The target is a DUF192 domain-containing protein.

Target sequence: MMKKLFILFSLLLLTGCTQKSQVSIKNHAFDVEIASNTAERAKGLMFRKSLDEDKGMLFIFPKQEKHSFWMKNTYIPLDIIWINEAKEIVYIQKNAQPHSGSINPDIEAKYVLEINTGLSDKYNFKLEDKVSLEGI

Starting binder sequence: DEEEEEEKAFDRFAAYIEKMEKSGKADFEKVLKEAEFYKSKGKTWIVQLLFSAVVRFIFNNLILNQ

Co-folded model of the target and the binder:
Amino acid sequence: MMKKLFILFSLLLLTGCTQKSQVSIKNHAFDVEIASNTAERAKGLMFRKSLDEDKGMLFIFPKQEKHSFWMKNTYIPLDIIWINEAKEIVYIQKNAQPHSGSINPDIEAKYVLEINTGLSDKYNFKLEDKVSLEGI
Amino acid sequence: DEEEEEEKAFDRFAAYIEKMEKSGKADFEKVLKEAEFYKSKGKTWIVQLLFSAVVRFIFNNLILNQ
Repeated sequence: MMKKLFILFSLLLLTGCTQKSQVSIKNHAFDVEIASNTAERAKGLMFRKSLDEDKGMLFIFPKQEKHSFWMKNTYIPLDIIWINEAKEIVYIQKNAQPHSGSINPDIEAKYVLEINTGLSDKYNFKLEDKVSLEGI
Repeated sequence: DEEEEEEKAFDRFAAYIEKMEKSGKADFEKVLKEAEFYKSKGKTWIVQLLFSAVVRFIFNNLILNQ
């Protein structure tokens, strides 16, 4: 009897142990991979052949600063969204093309979200829109 | 083939930076050897990443992001 209760409790912990990392803007949710160290951020979505419409990558920086992005070895056209520490959109680069050069917004951000190109227009994302970070 | 070489070169760079950051030390002789390796392969974009990451490690520097 006690072993069954322990097994049930352990199973419950495993099922509730991890929450998916999600970024939500205007009720549109993206399951994100996290890039939070030097190597992860430098790689980003390089070499990826596809990205599902409900997927993305969230870049997390140690502090709010200006951040340059580029499309070196990136085959997926992307919308790139800069987000400040208050979790508001401060810049959107729409339709960044594969292999294109650096993008240097004159704004500070704590986070950057990369998603498939066209979604910012489809979902009407705008500057100052609130961003929700869940499980992050 | 060329894409595979690009990714292998990046993976080497990533492993080196992870090792450097975990150890808490920057070995300049080894950094220069890595830079020469990438230069000899025509991978100057990785040389840029390498030096940016090393400078960042020492001084909380900037690094190019993807």

All structures and binding changes described here are computed predictions, not experimental observations.

## Round 1: Glu21Asp

Glu21, on the binder's first helix, hydrogen-bonds to the target's Thr38. Shortening it to aspartate gives a predicted loss in binding relative to the starting design, which remains the working design. Asp21 only grazes Thr38, and the binder's Glu6 also loses its hydrogen bond to target Asn73. Aspartate keeps the charge but probably lacks the reach.

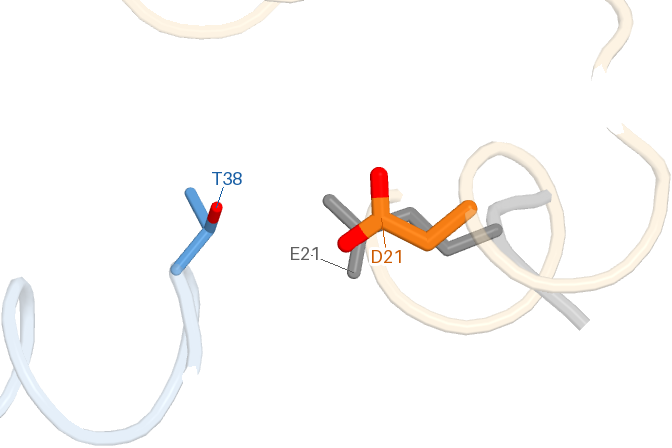
Glu21Asp beside target Thr38, with the old side chain in gray, the new one in orange and target residues in blue. Dashes in these pictures mark polar contacts in a single prediction; the description keeps to bonds found in a majority of the models.

## Round 2: Glu6Gln and Phe10Tyr

Both mutations fall on helix 1. Glu6 rests against target Phe47 and hydrogen-bonds to Asn73, while Phe10 nestles among the target's Ala42, Lys43, Met46 and Phe47. Predicted binding is far worse than that of the working design. The variant has no reliable placement on the target. Removing a charge or adding a hydroxyl to a closely surrounded ring could each be responsible.

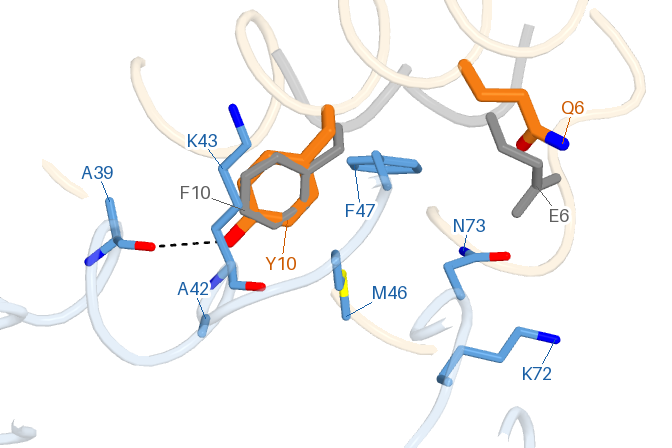
Glu6Gln and Phe10Tyr, with target residues including Met46, Phe47 and Asn73.

## Round 3: Phe13Tyr

Phe13, on helix 1, only brushes target Ala42. With tyrosine here, the modelled complex seems more tightly bound, and this becomes the working design. Tyr13 lightly touches the target's Thr38 and Ala42, while the binder's Phe10 loses contact with Met46. A hydroxyl may suit this edge of the interface, though such faint contacts hardly explain the gain.

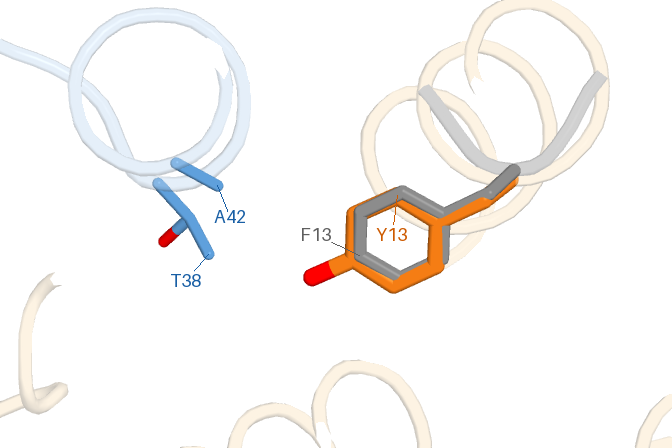
Phe13Tyr near target Thr38 and Ala42.

## Round 4: Thr44Glu and Ile63Lys

Neither Thr44 nor Ile63, both on the binder's third helix, touches the target consistently. Together the mutations produce a predicted gain in binding, and both are carried forward. Glu44 makes no lasting contact, and the binder's new Lys63 lies near the target's own Lys63, a normally unfavorable pairing of like charges. The contacts do not account for the gain, and neither mutation can be credited alone.

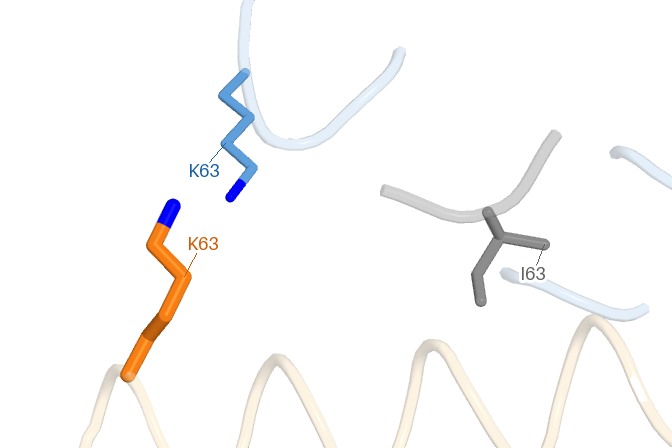
Ile63Lys near target Lys63, with the old binder laid onto the new pose.

## Round 5: Glu3Val and Phe10Ser

Glu3, early in helix 1, forms a salt bridge with target Lys49 and lies against Tyr75. Phe10 now contacts the target's Ala42, Lys43 and Phe47. The computed outcome for this pair is a large loss against the working design. No dependable binding pose emerges. Valine cannot form the salt bridge and serine offers little packing surface, so either could contribute.

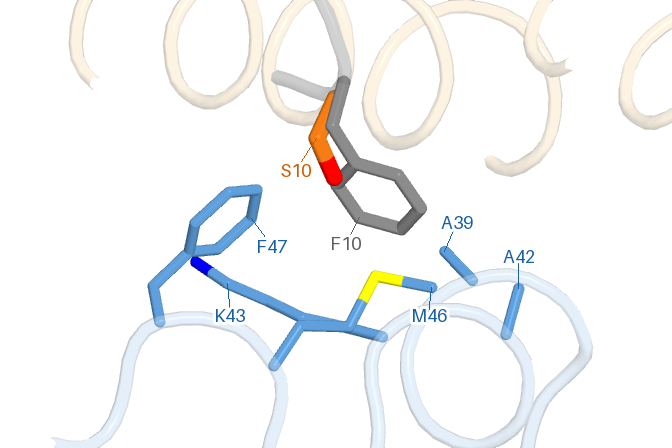
Phe10Ser laid onto the earlier design's pose, with target residues including Ala42, Lys43 and Phe47.

## Round 6: Trp45Leu

Trp45, on helix 3, packs against the target's Met46, Trp70 and Lys72. With leucine in its place, binding is expected to be much weaker than the working design's. The binder's position on the target becomes uncertain. Leucine is also hydrophobic, so what is missing is probably the broad, flat ring system that spans these side chains.

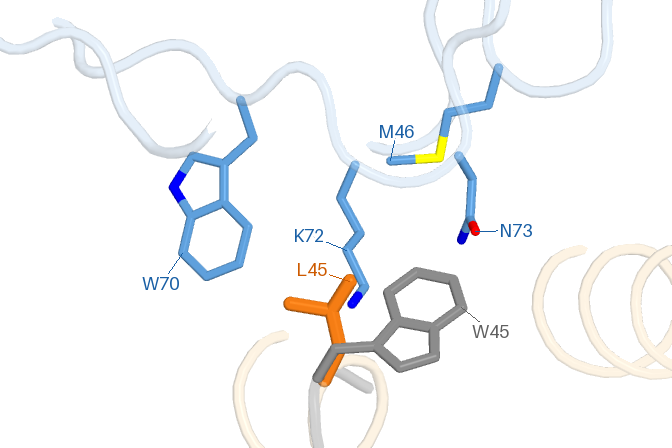
Trp45Leu with target Met46, Trp70, Lys72 and Asn73.

## Round 7: Lys43Tyr

The binder's Lys43 sits in a loop and has no stable contact with the target. With tyrosine there, the predicted complex seems more loosely bound, so lysine stays. Tyr43 does not engage the target either, but the binder's Glu6 and Phe10 both lose their packing on target Phe47. The loop may indirectly influence how helix 1 sits.

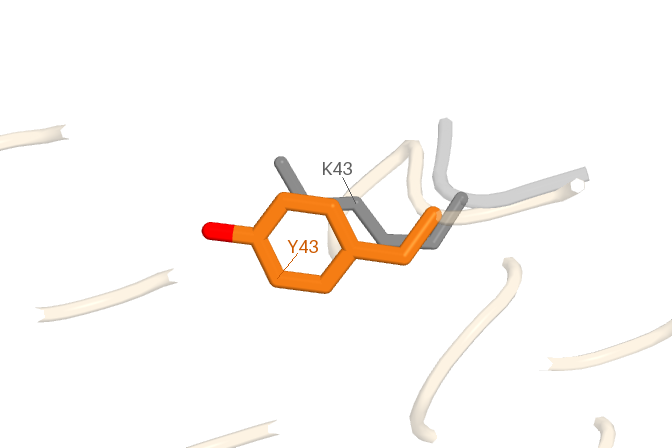
Lys43Tyr on the binder, with no target residue close enough to draw.

## Round 8: Glu3Trp

Glu3, which pairs with target Lys49 and leans on Tyr75, now changes alone. Introducing tryptophan into the working design lowers predicted binding. Trp3 packs against both target residues, but the salt bridge is gone, as is the hydrogen bond from binder Glu6 to Asn73. Bulk apparently cannot replace a complementary charge here.

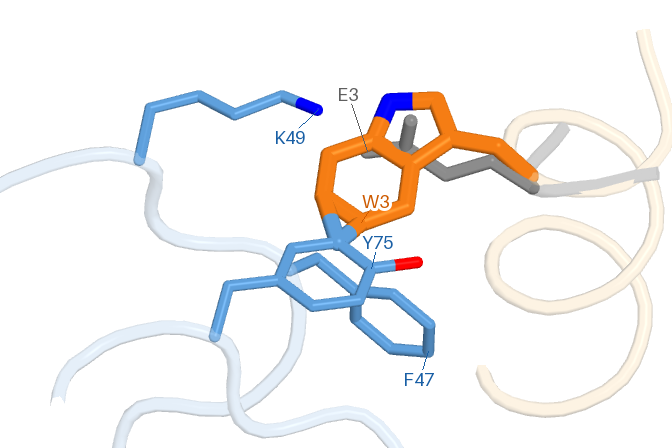
Glu3Trp with target Phe47, Lys49 and Tyr75.

## Round 9: Trp45Tyr and Phe59Gln

On helix 3, Trp45 lies against the target's Met46, Trp70 and Lys72, while Phe59 just skims target Lys63. The predicted result, compared with the working design, is a large loss. Tyr45 keeps Trp70 and Lys72 and hydrogen-bonds to Asn73, but no longer packs on Met46. Gln59 has no persistent target contact, and the binder's Glu3 gains a hydrogen bond to Tyr75. A smaller ring at 45 being costly would fit round 6, but Phe59Gln may share the blame.

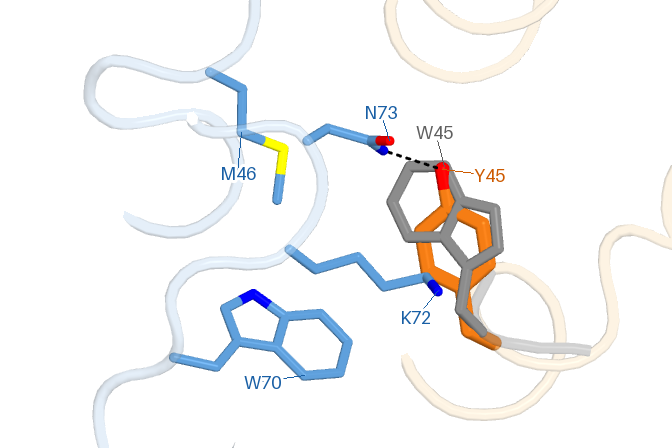
Trp45Tyr with target Met46, Trp70, Lys72 and Asn73.

## Round 10: Glu6Ile

Glu6 combines packing on target Phe47 with a hydrogen bond to Asn73. After mutation to isoleucine, modelled binding falls far below that of the working design. No convincing pose is found. Isoleucine offers nonpolar surface but has no side-chain group to bond with Asn73, suggesting that packing alone is insufficient here.

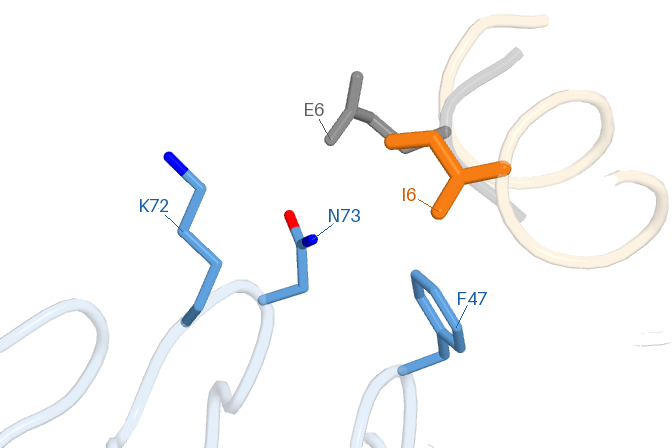
Glu6Ile with target Phe47, Lys72 and Asn73.

## Round 11: Glu6Pro

The same glutamate, which links target Phe47 and Asn73, becomes proline. The predicted complex seems much more loosely bound. Pro6 makes only glancing contact with either residue. Proline lacks glutamate's reach and polar tip and, having no backbone NH, may also distort helix 1.

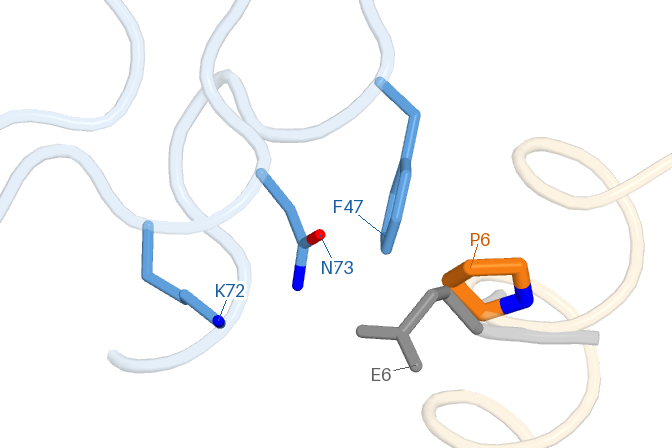
Glu6Pro with target Phe47, Lys72 and Asn73.

## Round 12: Phe10Pro

Phe10 sets its ring against the target's Ala42, Lys43 and Phe47. Substituting proline produces a large drop in predicted binding. The binder no longer docks in a well-defined way. The likely cause is the missing aromatic ring, perhaps compounded by a kink in the helix.

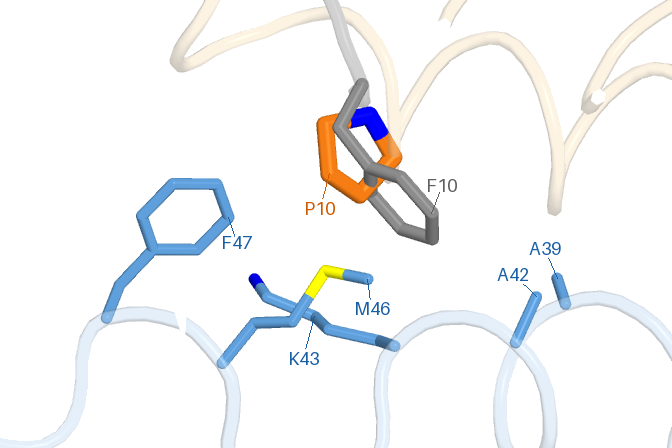
Phe10Pro laid onto the earlier design's pose, with target residues including Ala42, Lys43 and Phe47.

## Round 13: Phe10Ala

Alanine trims Phe10 to a methyl group, removing the ring that meets target Ala42, Lys43 and Phe47. The computed outcome is a large loss relative to the working design, again without a trustworthy pose. Because alanine favors helices, this points to the ring's packing as important in itself, beyond any backbone effect in round 12.

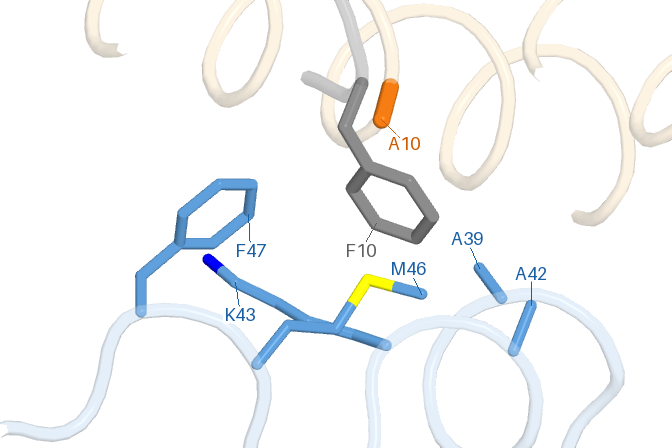
Phe10Ala laid onto the earlier design's pose, with target residues including Ala42, Lys43 and Phe47.

## Round 14: Leu49Tyr

The binder's Leu49, on helix 3, packs against target Ala42 and Trp70. With tyrosine, predicted binding is far worse than the working design's. Tyr49 keeps those partners and adds Met46, but binder Glu6 loses its hydrogen bond to Asn73 and binder Glu18 comes away from Ala39. The larger ring may push helix 1 out of position, so an added contact need not help overall.

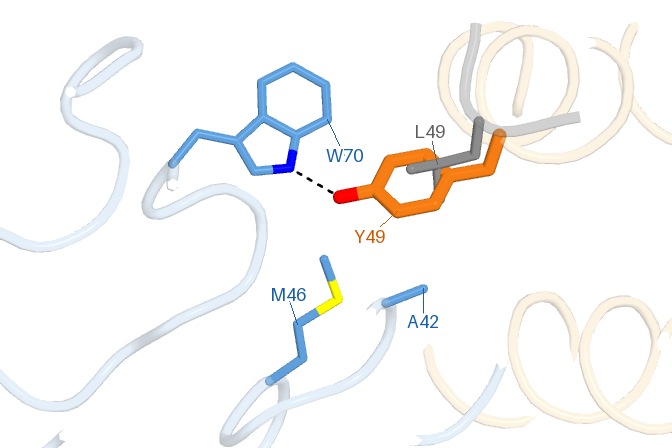
Leu49Tyr with target Ala42, Met46 and Trp70.

## Round 15: Glu21His

Glu21, the hydrogen-bond partner of target Thr38, becomes histidine. The modelled complex seems much more loosely bound. His21 scarcely reaches Thr38, and the binder's Glu18 stops packing on Ala39. As with aspartate, being polar appears insufficient without glutamate's length and flexibility.

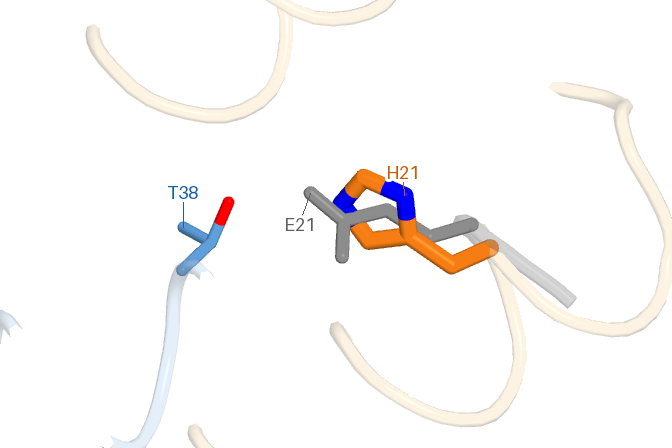
Glu21His beside target Thr38.

## Round 16: Glu18Asn

Glu18, on helix 1, rests against target Ala39. Introduced into the working design, asparagine produces a predicted gain in binding and is kept. Asn18 has only light contact with the target's Asn37 and Ala39. A shorter, neutral side chain may be easier to accommodate where glutamate had no salt bridge, though the contacts leave the reason unclear.

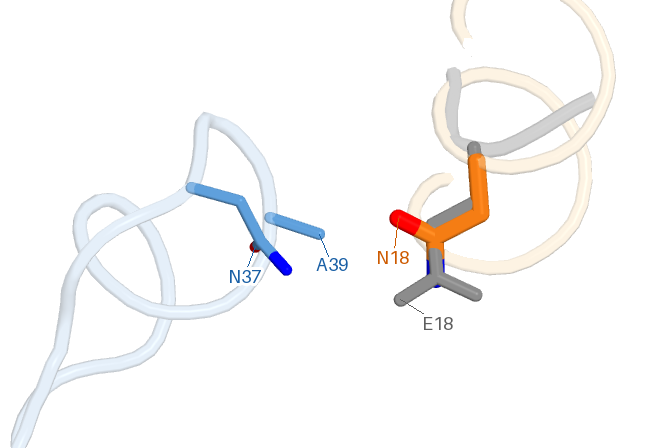
Glu18Asn near target Asn37 and Ala39.

## Round 17: Glu2Pro

Glu2, at the start of helix 1, makes no sustained contact with the target. Predicted binding with proline is about on par with the working design, which stays unchanged. Pro2 does not engage the target either, and proline is generally easier to accommodate at a helix's start than further along it.

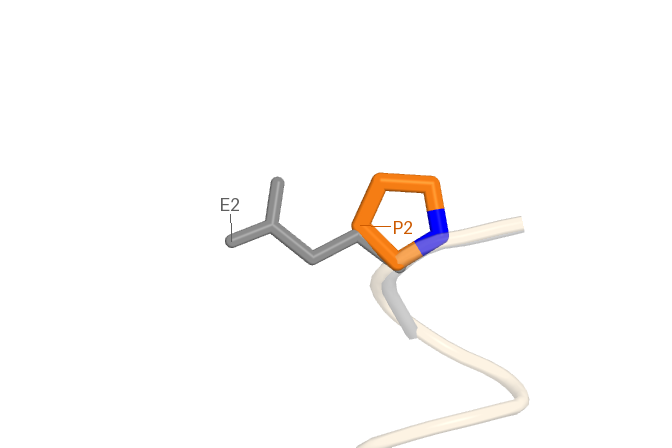
Glu2Pro, with no target residue close enough to draw.

## What the target favors

The best design overall carries Phe13Tyr, Glu18Asn, Thr44Glu and Ile63Lys. It is predicted to bind far better than the starting design, with a confidently modelled interface.

Final binder sequence: DEEEEEEKAFDRYAAYINKMEKSGKADFEKVLKEAEFYKSKGKEWIVQLLFSAVVRFIFNNLKLNQ

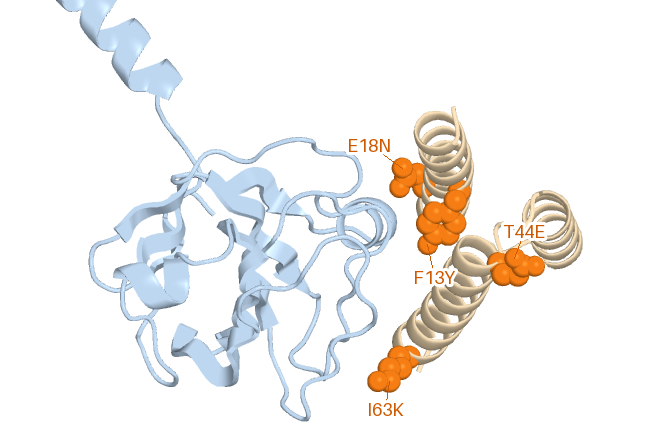
The final complex, with the target in pale blue, the binder in pale orange and side chains that differ from the start as orange spheres.

The predictions favor a hydrophobic center on the binder: phenylalanine at 10 against target Ala42, Lys43 and Phe47, tryptophan at 45 across Met46, Trp70 and Lys72, and a compact leucine at 49 on Trp70. Around it they favor glutamates, at 3 for the salt bridge to target Lys49, at 6 for Phe47 and Asn73, and at 21 for Thr38. The binder's Glu7 and Asp11 also pair with target Lys43, and Ile17 packs on Thr38, though these three positions go untested.

The predicted gains come from the periphery: tyrosine at 13, asparagine at 18, and Glu44 and Lys63 as a pair. The predictions argue against shrinking the rings at 10 or 45, enlarging Leu49 or the loop's Lys43 to tyrosine, replacing the glutamates at 3, 6 and 21, and putting proline at contact positions within helix 1.